# Designing a minibinder for a FadR/GntR family regulator

The target is a FadR/GntR family transcriptional regulator from an unclassified Saccharopolyspora.

Target sequence: MPTVFREVNRSRLYEQVLAQLREHIAAEGLRTGDRLPPERRLAELLGVSRASVKQAVVALESEGVVQVCHGNGTYLRTDLDAAGAQPRTDRDAAETAVEAHRALEVKLAELAARNRGDTDLASLDSAVTAHGQGILEHFHETVREAAHNPLLADFAREAAEYAESPPCEPRSGSAAAEHARIAEAIAAGHAHTAGLEMARHLNASAH

Starting binder: MSKKIVKEYIEKSKDSDKSLAQLLEKFLKLMEQFDKAKDSGEETEEIYEILRDMLELMQAIIELEDEDDND

In silico complex, binder last:
Amino acid sequence: MPTVFREVNRSRLYEQVLAQLREHIAAEGLRTGDRLPPERRLAELLGVSRASVKQAVVALESEGVVQVCHGNGTYLRTDLDAAGAQPRTDRDAAETAVEAHRALEVKLAELAARNRGDTDLASLDSAVTAHGQGILEHFHETVREAAHNPLLADFAREAAEYAESPPCEPRSGSAAAEHARIAEAIAAGHAHTAGLEMARHLNASAH
Amino acid sequence: MSKKIVKEYIEKSKDSDKSLAQLLEKFLKLMEQFDKAKDSGEETEEIYEILRDMLELMQAIIELEDEDDND
């Protein structure tokens, strides 16, 4: 099907909208999860048409920078560098959070394979077949609980918050198959396989 | 984060695995600093430095637990 956006035009507007958002974030002290100016306001600030801003916002959403909640506004999903205000360590810490998140979830999948009981297996089956919002986070939470290690689970939740992990249903097709392979390994009690499948899943999802 | 869970792990491990207990004690201290930095809301660089230190300790903790799991 035809795309709504021209690639070259979208890139320029993307950069312009990002620059404006970074200035706004610095001026207002906004953080991940905060609401951004409406598209009409951004169009005024940038001096461009509302349609052009819409195209840029769609591109930003597809890149995971913002989340559009239809009827409820647009929300910041990633820590943007503000013009000269953000420390360089914010990017290094985000990479560290991704490393921590991956290592913790891999270990939790291994522990889940060793420690799971029948209730955990039923929850995993339900999570693999579930539909709706939050399906990715629900599956990961179910694995964390099946591991029965509250320290690692708590840290994984914190690391996920700072890892710039997708908060909505970002890419659904391959994720369901990946979840099924992890759950099968956990059900089989195959700790090493569960960890490998989780690592493969998280590497694919990080893009 | 649940400091109570970490304190329980420290008590369970301090007689049986002194190295693990020491790492958990350092981790607990970082959790307290992390919570203070989060509550201040203005110490973003400090938050990320603490997270980096917590990651390093967590890797060490995971490595020690992996040795126990491979018996």

Every structure here, and every gain, loss or tie in binding, is a computed estimate rather than a measurement.

## The binder's third helix and chain ends

Do aspartate in place of the binder's Glu45 and leucine in place of Tyr48 strengthen its hold on the target? Both sit in helix 3, with no reliable contacts yet. No, predicted binding gets weaker. Neither version docks convincingly, so contacts cannot explain why.

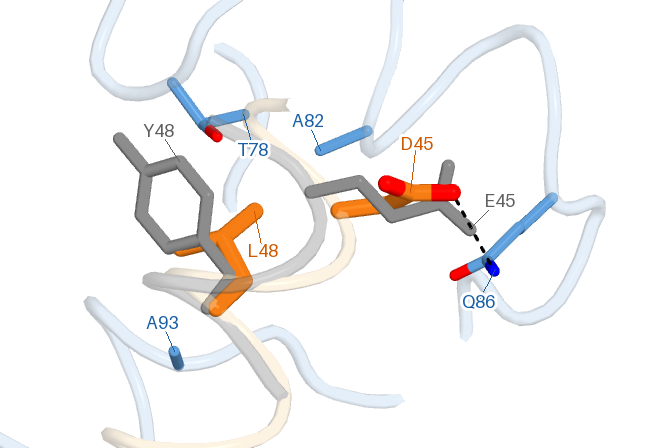
Leu48 and Asp45 (orange) near the target's Thr78, Ala82, Gln86 and Ala93 (blue), with the old side chains overlaid (gray). The close-ups each come from a single predicted structure, whose polar contacts are dashed; the description keeps to bonds found in a majority of the models.

Could aspartate in place of Ser2 near the N-terminus, with tyrosine for Arg52 and aspartate for Glu65 in helix 3, give a tighter hold? No, the predicted hold stays similar, and the binder's placement remains uncertain.

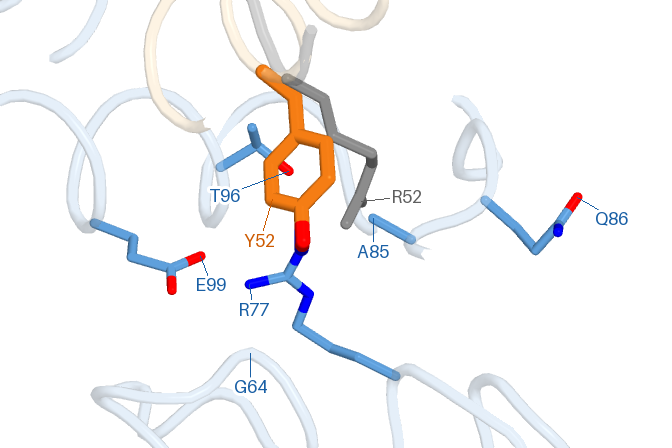
Tyr52 overlaid with the old arginine, near the target's Arg77, Gln86, Thr96 and Glu99.

Could leucine in place of Ile5 in helix 1 and asparagine in place of Asp69 in the tail cost some grip? No, the modelled grip stays as before. These conservative swaps leave the binder without a settled position.

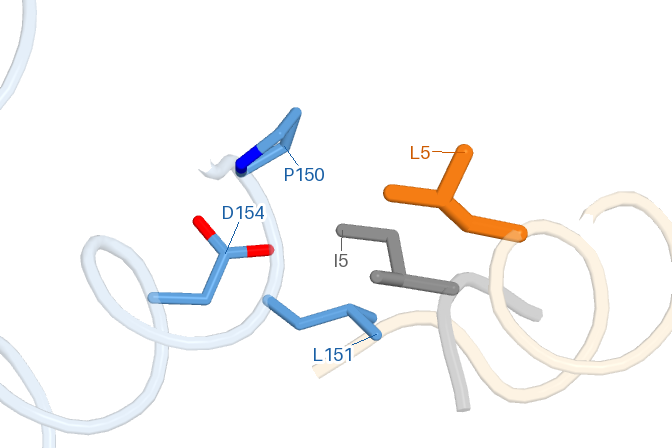
Leucine replacing Ile5, beside the target's Pro150, Leu151 and Asp154.

Could phenylalanine in place of both the N-terminal Met1 and helix 3's Leu55, with glutamate for Lys38 in helix 2, weaken the interaction? Unlikely; it should strengthen it greatly, and this becomes the current lead.

A well-defined complex appears. Phe55 nestles against the target's Thr96, Ala97, Ala100, Ala159 and Tyr162, Phe1 leans on its Glu158, and Glu38 makes no lasting contact. Small alanines plausibly leave a hollow that a ring can fill, though this step cannot apportion credit.

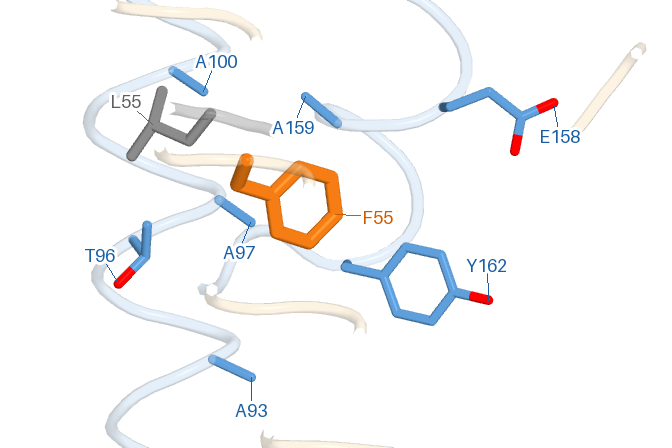
Phenylalanine replacing Leu55, among the target's Thr96, Ala97, Ala100, Ala159 and Tyr162.

## Around the target's Leu151 and Phe155

Threonine in place of Ser2, phenylalanine for Ile5 and leucine for Ile61: keep or toss? Ser2 grazes the target's Asp154, Ile5 rests on its Pro150, Leu151 and Asp154, and Ile61 meets its Phe155. Toss; predicted binding worsens sharply. The binder no longer docks reliably, perhaps because the new shapes fit poorly where the isoleucines sat.

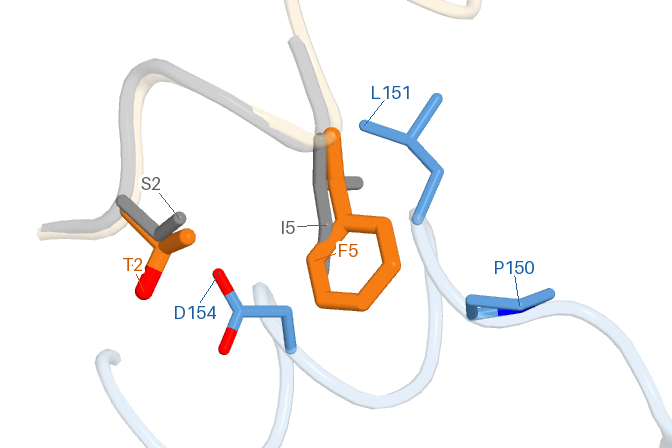
Phe5 and Thr2 laid onto the earlier pose, by the target's Pro150, Leu151 and Asp154.

Do tyrosine in place of Phe1, leucine for Val6 and valine for Ile62 strengthen binding? The old residues respectively meet the target's Glu158, brush its Leu151 and Phe155, and press on its Ala103, Leu104 and Lys107. No, predicted binding gets much weaker.

Tyr1 moves to the target's Asp154, which the binder's Ile5 leaves, and Leu6 brushes only Leu151. Val62 keeps the same partners, so the trouble may lie at the N-terminal end.

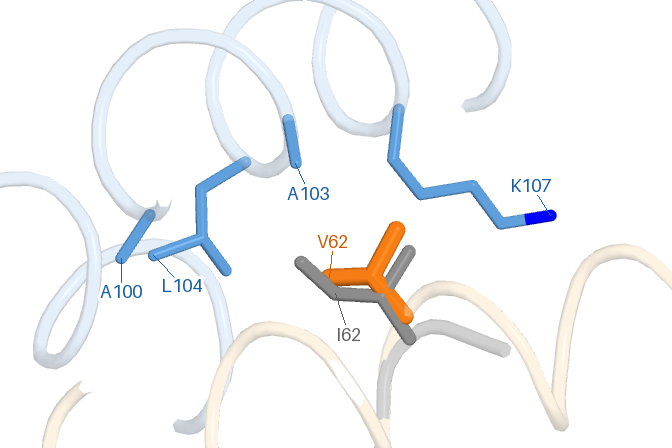
Valine replacing Ile62, facing the target's Ala100, Ala103, Leu104 and Lys107.

## The target's Tyr162 and the surrounding face

Could methionine in place of Tyr9, which lies on the target's Leu151, and tyrosine in place of Leu51, which lies on its Tyr162, tighten the hold? No, the predicted hold is far looser. Both keep their partners, while the binder's Arg52 leaves the target's Thr96. The contacts hardly explain so large a drop.

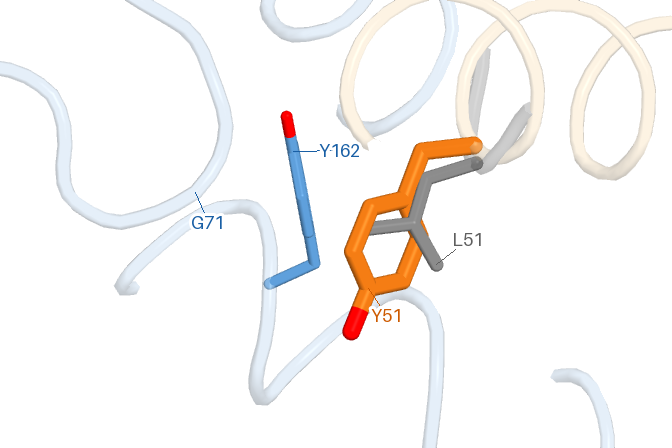
Tyr51 overlaid with the old leucine, near the target's Gly71 and Tyr162.

Could tryptophan in place of that same Leu51, with proline for Glu56, which skims the target's Thr96, cost some grip? Yes, the modelled grip loosens greatly.

Trp51 reaches the target's Glu158 as well as Tyr162, but the binder's Pro56 and Arg52 both lose Thr96. Proline lacks the backbone hydrogen a helix needs and may distort helix 3, though the bulky tryptophan could also contribute.

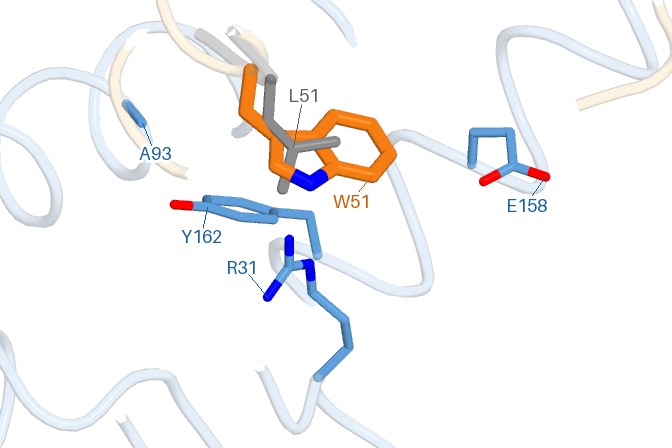
Trp51 overlaid with the old leucine, near the target's Ala93, Glu158 and Tyr162.

Could threonine in place of Tyr9, tryptophan for Met58 and glutamate for Asp66 weaken the interaction? Tyr9 covers the target's Leu151, Met58 lies against its Leu104 and Phe155, and Asp66 forms a salt bridge with its Lys107, near the like-charged Glu110. Yes, it likely weakens it severely. No dependable docking remains. Tryptophan may crowd the interface, and threonine may be too short to cover Leu151.

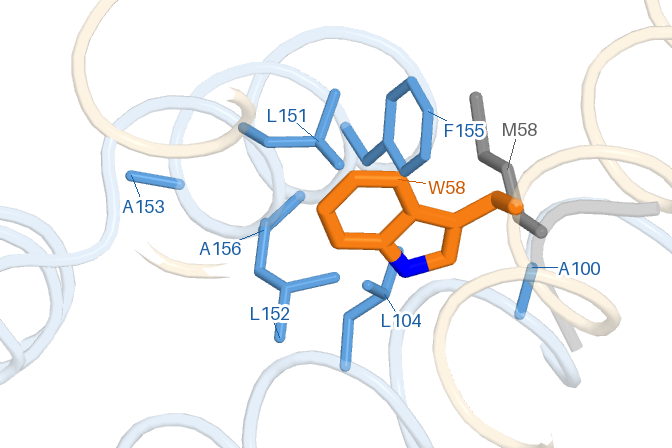
Trp58 laid onto the earlier pose, among the target's Ala100, Leu104, Leu152 and Phe155.

Methionine in place of Tyr9, asparagine for Leu51 and tyrosine for Phe55: keep or toss? These positions cover the target's Leu151, its Tyr162 and its alanine-lined hollow, respectively. Toss; computed binding worsens drastically. The complex becomes ill-defined, possibly because an amide and a hydroxyl are costly to bury against nonpolar surfaces.

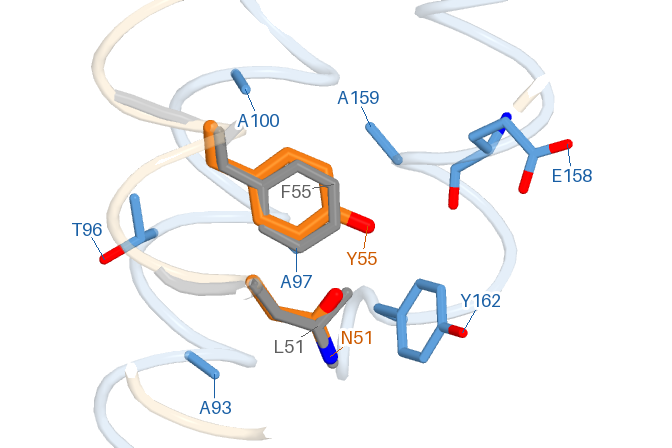
Tyr55 and Asn51 laid onto the earlier pose, by the target's Thr96, Ala100, Ala159 and Tyr162.

## The binder's N-terminal side

Do asparagine in place of Phe1 and glutamine in place of Ile5 strengthen binding? The originals rest on the target's Glu158 and its patch around Leu151. No, predicted binding gets far weaker. The binder's position is again uncertain, suggesting that at least one site needs a hydrophobic side chain.

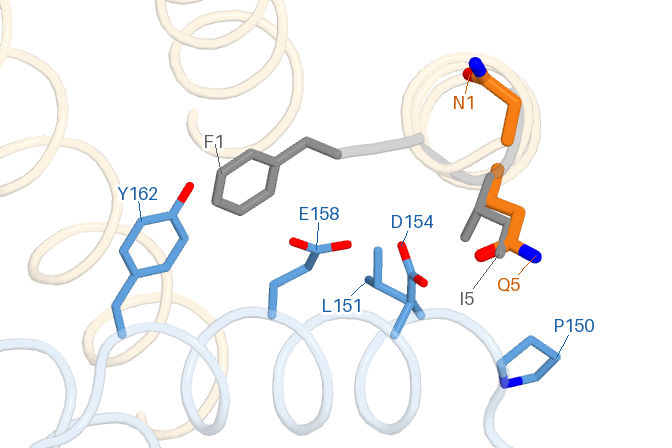
Gln5 and Asn1 laid onto the earlier pose, near the target's Pro150, Leu151, Asp154 and Glu158.

Could tryptophan in place of Tyr9, methionine for Phe27 in helix 2 and asparagine for Glu56 tighten the hold? The originals touch the target's Leu151, Phe155 and, lightly, Thr96. No, the predicted hold stays similar, so the current lead stands.

Those contacts persist, and Trp9 adds the target's Asn149. The binder's Val6 settles onto Phe155 while its Ile62 leaves Lys107, so gains and losses may cancel.

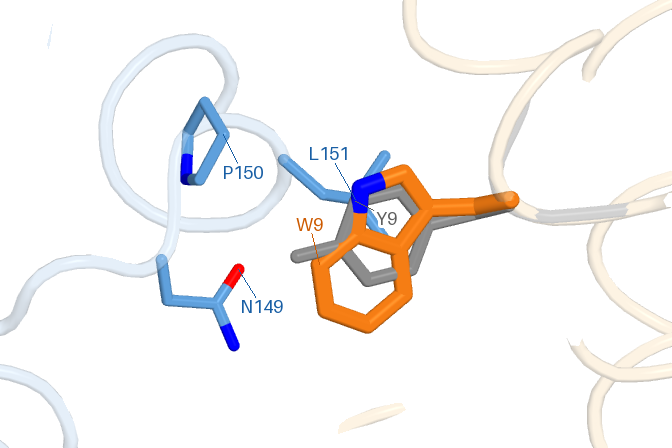
Trp9 overlaid with the old tyrosine, beside the target's Asn149, Pro150 and Leu151.

## Along the target's helix from Asp92 to Glu110

Could asparagine in place of Tyr48 and valine in place of Ile62 cost some grip? Tyr48 rests on the target's Asp90 and Ala93, and Ile62 on its Ala103, Leu104 and Lys107. No, the predicted grip tightens, and both swaps enter the current lead.

Both keep their partners, Asn48 adds a hydrogen bond to Asp90, and the binder's Arg52 trades the target's Thr96 for Asp92. The new bond is a plausible cause, though unproven. Valine's presence in an earlier losing step shows how companion swaps can obscure a residue's effect.

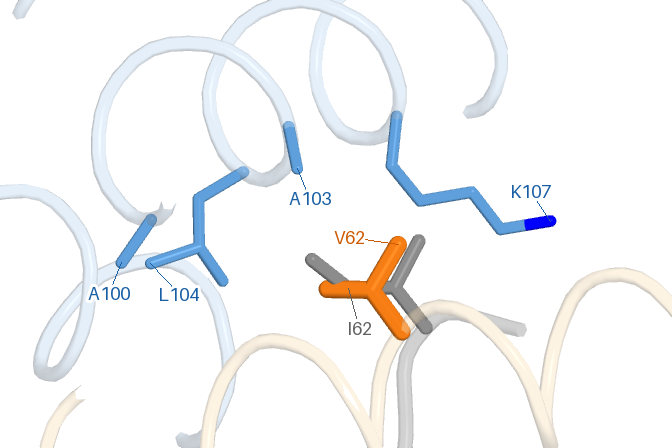
Valine replacing Ile62, against the target's Ala103, Leu104 and Lys107.

Could lysine in place of Arg52 and glutamate in place of Asp69 weaken the interaction? Arg52 touches the target's Asp92 and Ala93, while Asp69 pairs with its Lys107 and Arg114, near Glu110. Unlikely; it should stay similar, and neither swap is kept. Lys52 retains only Ala93, and Glu69 keeps both salt bridges. Preserving the charges probably explains the tie.

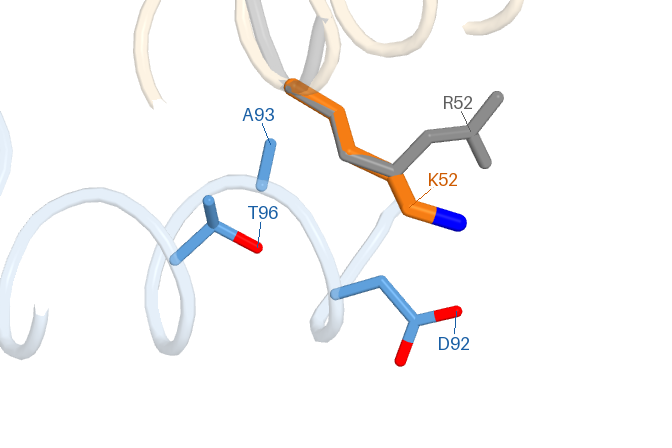
Lys52 overlaid with the old arginine, by the target's Asp92, Ala93 and Thr96.

Glycine in place of Glu56, isoleucine for Gln59 and methionine for Glu65: keep or toss? Gln59 lies on the target's Glu99 and Ala100, while Glu56 and Glu65 only graze its Thr96 and Lys107, respectively. Keep; predicted binding improves.

The binder shifts. Met65 reaches the target's Leu152, Ile59 keeps the same partners, and Gly56 still skims Thr96. Phe1 gains a backbone hydrogen bond to the target's Glu158, and Asp69 moves clear of its Glu110. Added nonpolar contact and reduced repulsion may both help.

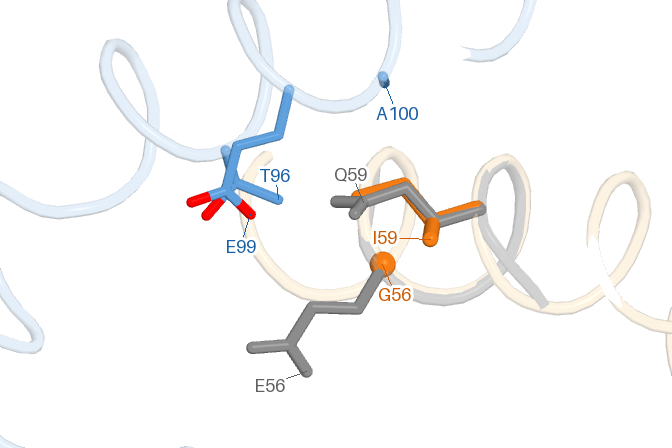
Ile59 and Gly56 overlaid with the old residues, near the target's Thr96, Glu99 and Ala100.

## What the target wants

That step yields the best design, predicted to bind far better than the start. It carries Phe1, Glu38, Asn48, Phe55, Gly56, Ile59, Val62 and Met65.

Final binder: FSKKIVKEYIEKSKDSDKSLAQLLEKFLKLMEQFDKAEDSGEETEEINEILRDMFGLMIAIVELMDEDDND

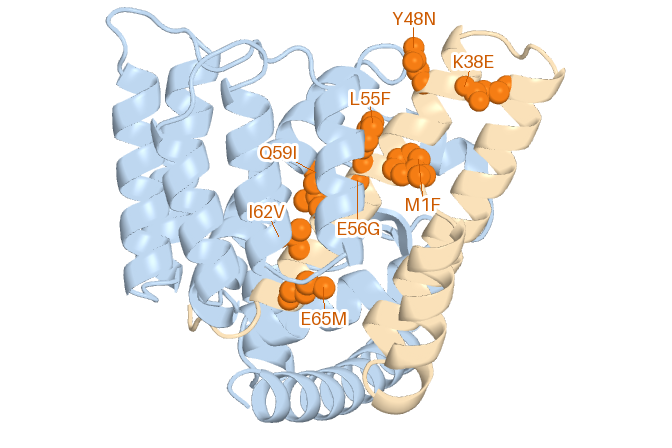
The final complex, with the target pale blue, the binder pale orange and the changed side chains as orange spheres.

The predictions favor a largely hydrophobic face built on helix 3. The binder's Phe55 fills the target's alanine-lined hollow, and Leu51 meets its Tyr162. Medium-sized nonpolar side chains at binder positions 58, 59, 61, 62 and 65 cover the target's Ala100, Leu104, Leu152 and Phe155, helped by the binder's Phe27. The target's Leu151 suits isoleucine at binder position 5 and an aromatic ring at 9, and its Glu158 suits phenylalanine at 1.

Polar groups are favored at the edges: the binder's Asn48 bonding to the target's Asp90, and an acid at 66 facing its Lys107.

The predictions discourage large rings at 5, 51 or 58, polar replacements at 1, 5, 51 or 55, and proline within helix 3. Each was tried alongside other swaps, so these cautions remain inferences.